# Side-chain changes in a nanobody modelled against an Hpt domain

The starting design is a 117-residue nanobody that sits against the helices of an Hpt domain-containing protein from Geobacteraceae. All structures and rankings here are computed, and none has been tested by experiment.

Target: MKNAEKSDRIVVQVDAEIQEAIPFFLELRKKNIAEIMTALNDKDYDQVKRLGHNIKGSGGSYGFDEVSRIGLDLETAALEQNDNAMRNLTGELEDYLARVEIVYV

Starting nanobody: QVQLQESGGGLVQPGGSLRLSCAASGFTFSLYSMRWYRQAPGEEREFVAFISFSPNYTNYADSVKGRFTISRDNGKNTLYLQMNSLKPEDTAVYFCVAQDLSFNLSWGQGTQVTVSS

Numbering is sequential along each chain and follows no antibody scheme. The nanobody's CDR2 spreads over target Met37 and the helix from Arg87 to Asp95, while Phe103 of CDR3 lies between that helix's far end and target Lys30. Polar groups from all three CDRs meet target Glu94 and Asp95. Each candidate is made from, and compared with, the best design so far, called the incumbent. Mutations always belong to the binder.

## 1. S33A+F50Y+S54Q

Binder Ser33 hydrogen-bonds to target Glu94, and Phe50 rests on Glu94 and Asp95. Ser54 touches target Met37 and Arg87, bonding to the latter's backbone. The candidate ranks worse. It has no reliable pose, so the loss cannot be traced to one mutation.

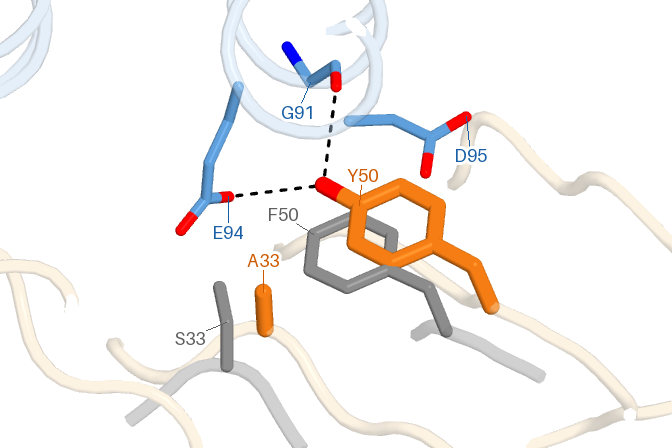
F50Y and S33A near target Gly91, Glu94 and Asp95, with old side chains gray, new ones orange and target residues blue. The close-ups each come from a single predicted structure, whose polar contacts are dashed; the discussion ignores those that don't recur across predictions.

## 2. F50M+Y57T+F103L

Binder Phe50 covers target Glu94 and Asp95, Tyr57 covers Gly91, Glu92 and Asp95, and Phe103 meets Lys30, Ile33, Glu94, Leu97 and Ala98. Replacing these rings is predicted to weaken binding greatly. No dependable placement emerges, perhaps because so much flat packing surface disappears together.

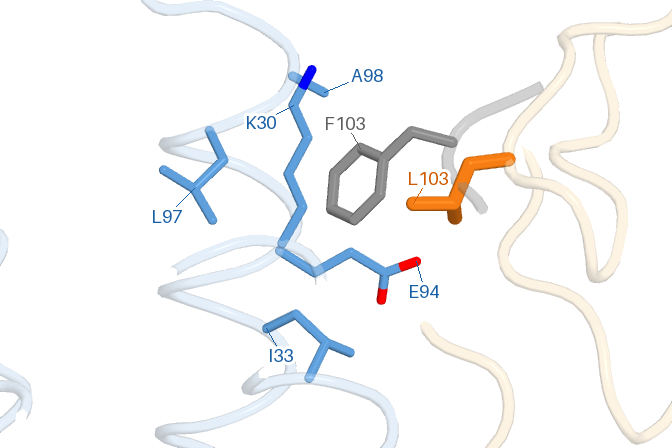
F103L overlaid on the incumbent's pose, beside target Lys30, Ile33, Leu97 and Ala98.

## 3. N56F

Asn56, in CDR2, makes no consistent contact with the target. The candidate ranks far worse. Its position on the target is uncertain, and the contacts offer no explanation.

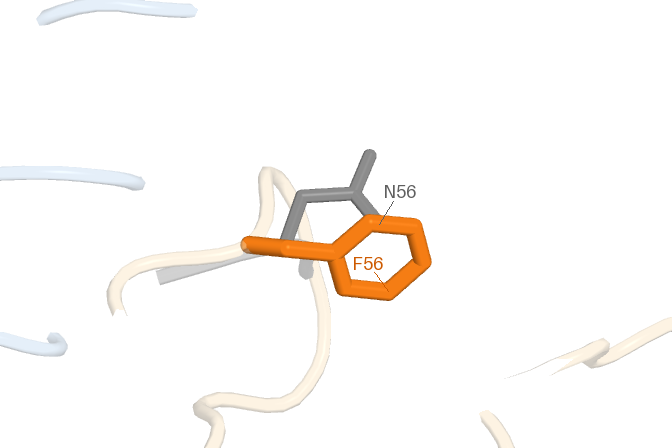
N56F, with no target residue near enough to draw.

## 4. N59K

Binder Asn59 hydrogen-bonds to target Asp95. With lysine there, the design is expected to be a weaker binder. The bond is lost and Lys59 lies near target Arg99, so a favorable contact appears to have been traded for repulsion. An acidic partner does not guarantee a salt bridge when a basic residue sits close by.

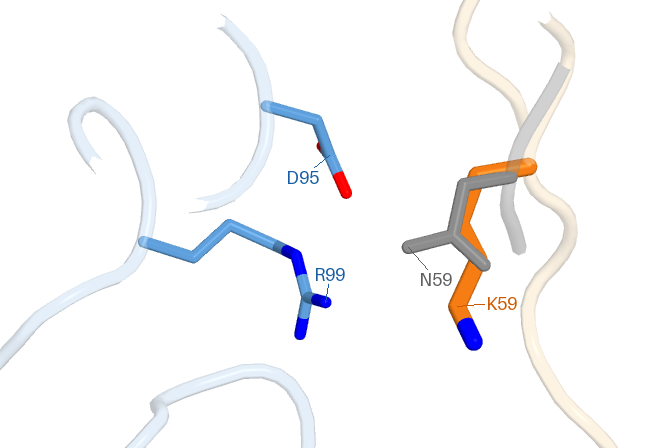
N59K beside target Asp95 and Arg99.

## 5. S54F+P55I+Q99L

Binder Ser54 contacts target Met37 and Arg87, Pro55 has no regular partner, and Gln99 hydrogen-bonds to target Glu94. This more hydrophobic candidate underperforms heavily in silico. Its pose is unresolved, leaving the cause open.

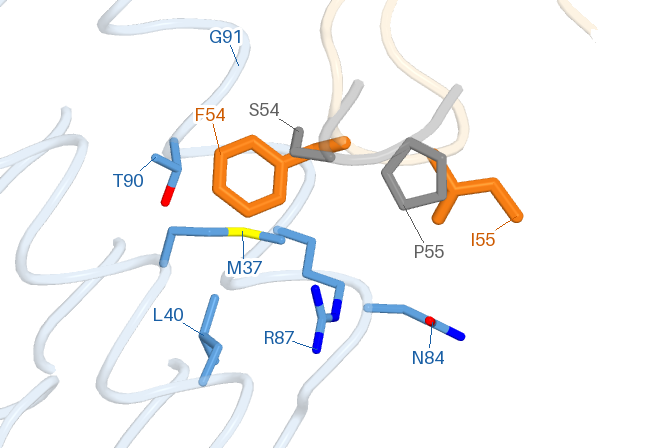
S54F and P55I near target Met37, Leu40, Asn84 and Arg87.

## 6. F50M+S52L+Q99S

Binder Phe50 lies on target Glu94 and Asp95, Ser52 grazes Gly91 and Glu94, and Gln99 bonds to Glu94. The combination ranks far worse. No trustworthy pose results; leucine might crowd the helix at Gly91, but that mutation is not isolated.

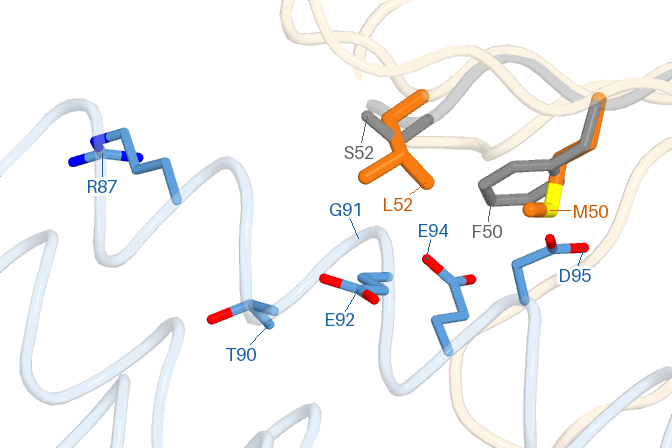
S52L and F50M overlaid on the incumbent's pose, near target Gly91, Glu94 and Asp95.

## 7. F53I

Phe53, in CDR2, leans on target Met37. Isoleucine is predicted to strengthen binding, and this candidate becomes the incumbent.

Ile53 keeps the Met37 contact and adds a hydrogen bond from its backbone to target Glu94. Binder Ser54 gains a backbone bond to target Arg87, while Asn56 now touches Arg87 and bonds to the backbone of Asn84. In exchange, binder Gln99 loses its bond to Glu94 and Phe103 leaves Ile33. The smaller, branched side chain probably lets CDR2 settle closer while remaining hydrophobic enough for methionine.

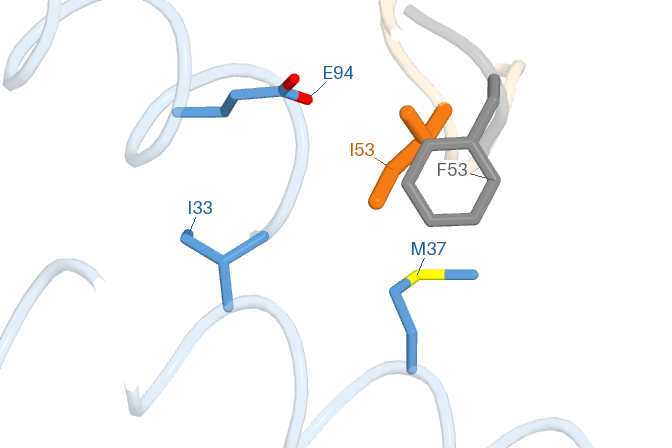
F53I beside target Ile33, Met37 and Glu94.

## 8. F50Y+S54G+F103S

Binder Phe50 rests on target Glu94 and Asp95, Ser54 touches Met37 and bonds to Arg87, and Phe103 covers Lys30, Glu94, Leu97 and Ala98. The candidate is expected to be a much weaker binder. It cannot be placed with confidence, possibly because both CDR2 and CDR3 surrender side-chain contacts.

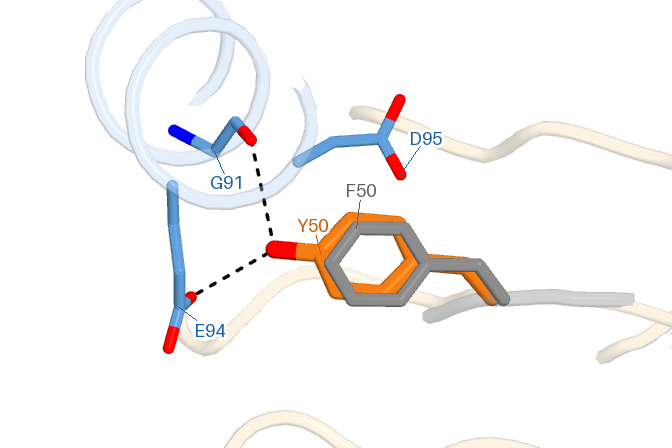
F50Y near target Gly91, Glu94 and Asp95.

## 9. F103E

Binder Phe103 lies against target Lys30, Glu94, Leu97 and Ala98. Glutamate here ranks far worse. Glu103 touches Lys30 and forms a salt bridge with it, but abandons the other partners. The ion pair apparently cannot replace a ring on this partly nonpolar patch.

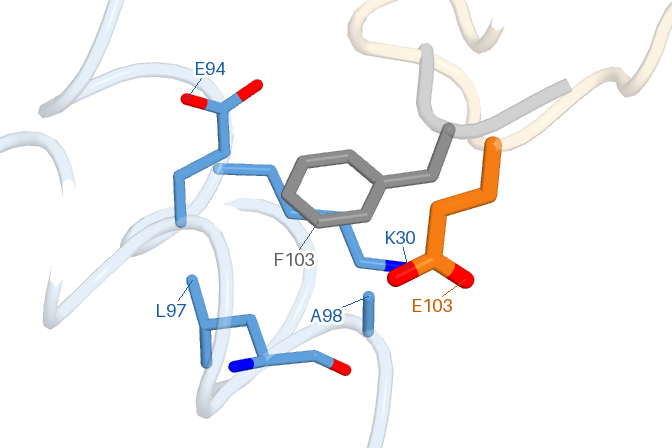
F103E among target Lys30, Glu94, Leu97 and Ala98.

## 10. F50H+I53N+Y57N

Binder Phe50 contacts target Glu94 and Asp95, and Ile53 meets Met37 and Glu94. Tyr57 spans Gly91, Glu92 and Asp95, hydrogen-bonding to the last. In silico, the candidate underperforms by a wide margin. No convincing pose remains, suggesting that CDR2 needs nonpolar surface even against an acidic helix.

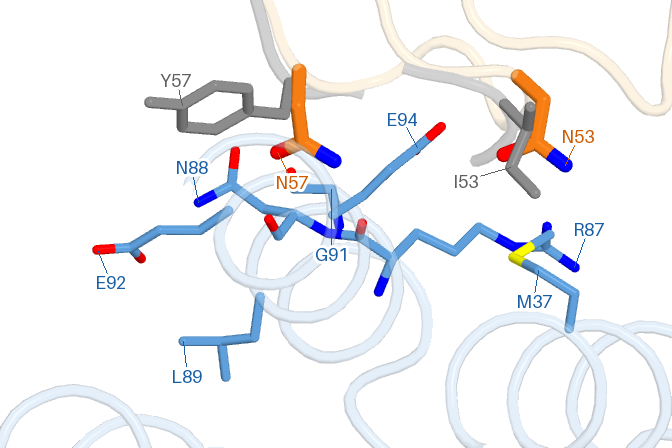
Y57N and I53N overlaid on the incumbent's pose, near target Met37, Gly91, Glu92 and Glu94.

## 11. S54L+P55G+N56F

Binder Ser54 touches target Met37 and bonds to Arg87, while Pro55 has no lasting contact. Asn56 lies against target Arg87 and Asn88 and bonds to the Asn84 backbone. The candidate outperforms the incumbent in silico and replaces it.

Leu54 packs against Met37 and Arg87 without serine's hydrogen bonds, and Gly55 remains free. Phe56 covers Asn84, Arg87 and Asn88, with its backbone bonding to Asn88. Binder Ser33 and Phe50 both lose hold of target Glu94.

N56F alone ranked far worse in the starting design, so its effect seems to depend on its surroundings. Ile53 may have brought the loop within reach, or glycine's flexibility may let the ring settle; these possibilities are not separated.

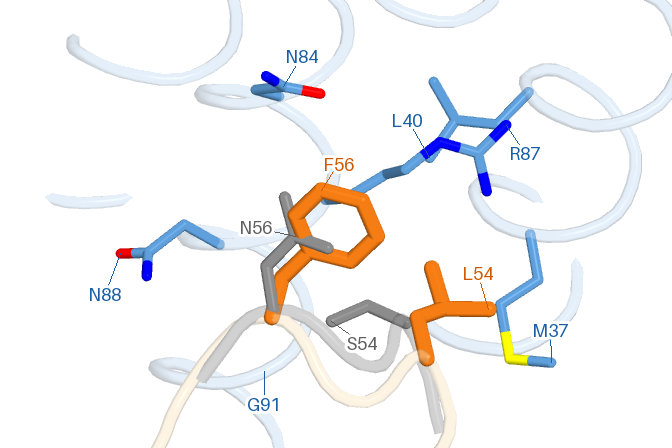
N56F and S54L near target Met37, Asn84, Arg87 and Asn88.

## 12. L54W+Y57T+F103G

Binder Leu54 contacts target Met37 and Arg87, Tyr57 stretches from Asn88 to Asp95, and Phe103 meets Lys30, Ile33, Leu97 and Ala98. These mutations are predicted to weaken binding sharply.

The nanobody adopts a different pose. Trp54 takes over much of Phe103's former site, touching Lys30, Glu94, Leu97 and Ala98. Thr57 moves to Met37, Thr90 and Gly91 and bonds to Glu94, while Gly103 makes no stable contact. The vacated patch seems to attract another ring, without compensating for the lost arrangement.

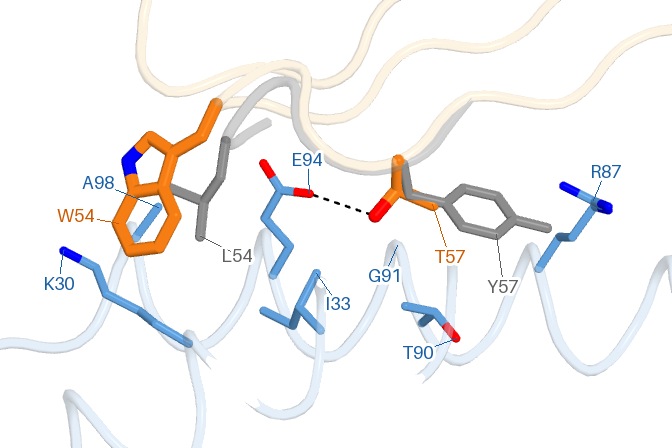
Y57T and L54W, with the incumbent overlaid on the candidate's pose, near target Lys30, Thr90, Gly91 and Glu94.

## 13. L54G+Y57R+N59E

Binder Leu54 rests on target Met37 and Arg87, while Tyr57 lies along the helix and, like Asn59, bonds to Asp95. The candidate ranks far worse. No pose is well supported, though lost packing and a glutamate near Asp95 are plausible liabilities.

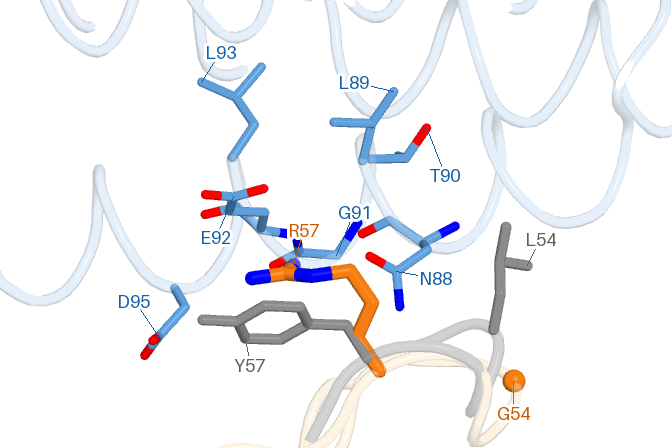
Y57R and L54G overlaid on the incumbent's pose, near target Asn88, Gly91, Glu92 and Asp95.

## 14. L54K+L101T+F103D

Binder Leu54 meets target Met37 and Arg87, Leu101 brushes Lys30, Ile33, Ala34 and Met37, and Phe103 covers Lys30, Ile33, Leu97 and Ala98. A much weaker binder is expected. The model finds no secure placement, perhaps because polar groups now face nonpolar surface and Lys54 could repel Arg87.

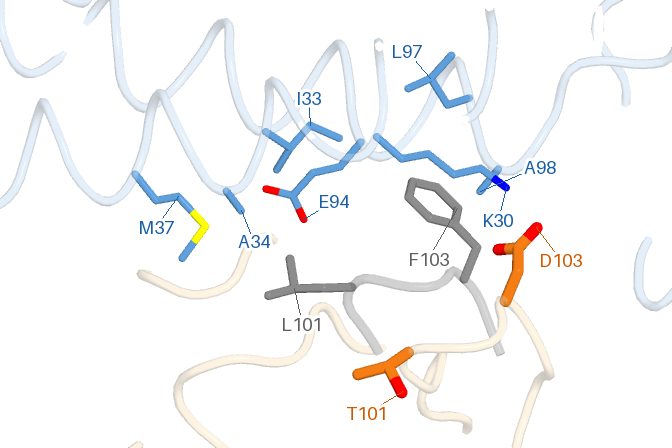
F103D and L101T overlaid on the incumbent's pose, near target Lys30, Ile33, Met37 and Leu97.

## 15. R35K+Q99L+S102D

Binder Arg35 forms a salt bridge with target Asp95, while Gln99 and Ser102 only skim target Ala98 and Lys30, respectively. The candidate ranks better and is carried forward as the incumbent.

Lys35 pairs with Asp8, in a target loop, and binder Phe50 regains its contact with Glu94. Leu99 still only skims Ala98, and Asp102 sits near the similarly charged target Glu27. The new salt bridge and restored packing may outweigh that repulsion, but no single mutation can be credited.

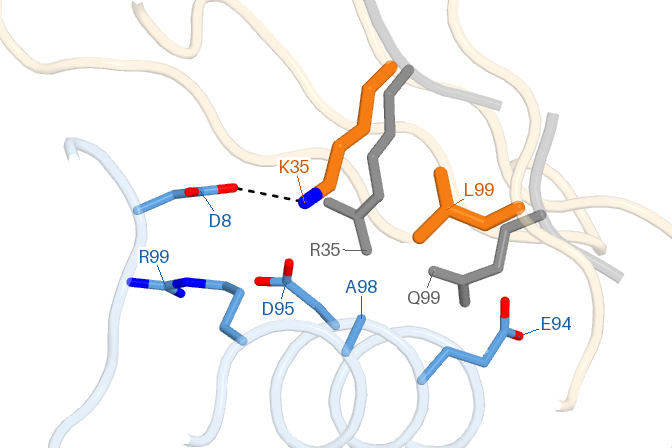
R35K and Q99L near target Asp8, Asp95, Ala98 and Arg99.

## 16. I53R+F56L+F103R

Binder Ile53 contacts target Met37 and Glu94, Phe56 covers Asn84, Arg87 and Asn88, and Phe103 meets Lys30, Leu97 and Ala98. The candidate underperforms severely in silico. Its pose is undetermined; arginines probably suit the nonpolar contacts poorly, especially beside Lys30.

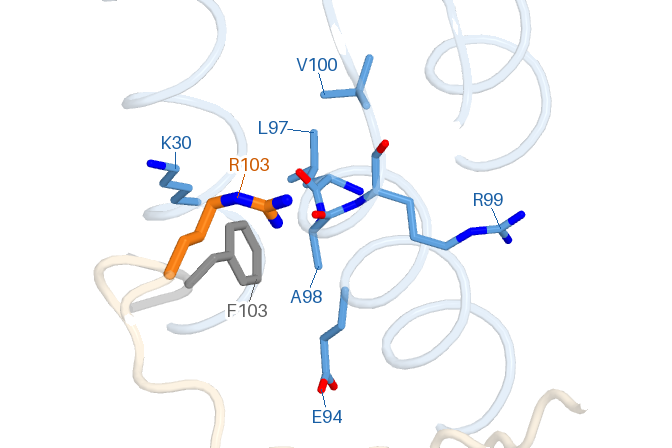
F103R overlaid on the incumbent's pose, near target Lys30, Glu94, Leu97 and Ala98.

## The best design and what the target favors

Candidate 15 is the best overall, carrying R35K+F53I+S54L+P55G+N56F+Q99L+S102D. It ranks far better than the starting design, and its interface is predicted with confidence.

Final nanobody: QVQLQESGGGLVQPGGSLRLSCAASGFTFSLYSMKWYRQAPGEEREFVAFISILGFYTNYADSVKGRFTISRDNGKNTLYLQMNSLKPEDTAVYFCVALDLDFNLSWGQGTQVTVSS

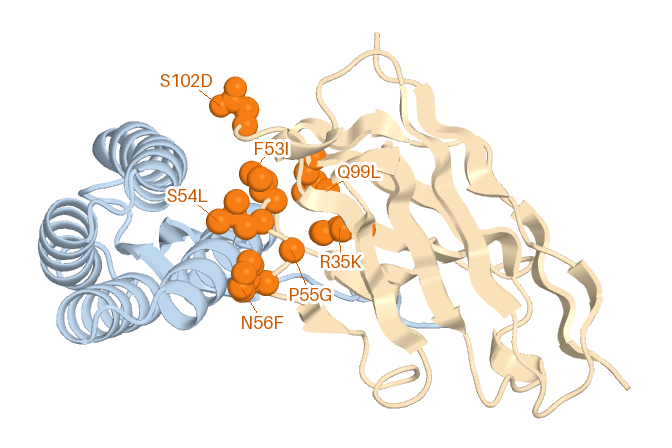
The final complex, with the target pale blue, the binder pale orange and side chains that differ from the start as orange spheres.

The predictions favor an interface carried by CDR2 and by Phe103 of CDR3. Binder position 53 suits a compact hydrophobe against target Met37, and position 103 suits an aromatic ring over Lys30, Leu97 and Ala98. Single mutations support both preferences. Leu54, Gly55 and Phe56 are favored as a set beside target Asn84, Arg87 and Asn88. Phe50 and Tyr57 appear worth keeping along the helix, although they were only changed alongside other residues.

Polar contacts complete the modelled interface. Binder Tyr57 and the neutral Asn59 hydrogen-bond to target Asp95, while Lys35 and framework Tyr37 engage target Asp8, with Phe47 against Ser7 and Asp8.

The predictions discourage lysine at binder position 59 near target Arg99, stripping hydrophobic surface from CDR2, and trading Phe103 for a charged side chain, even one that forms a salt bridge.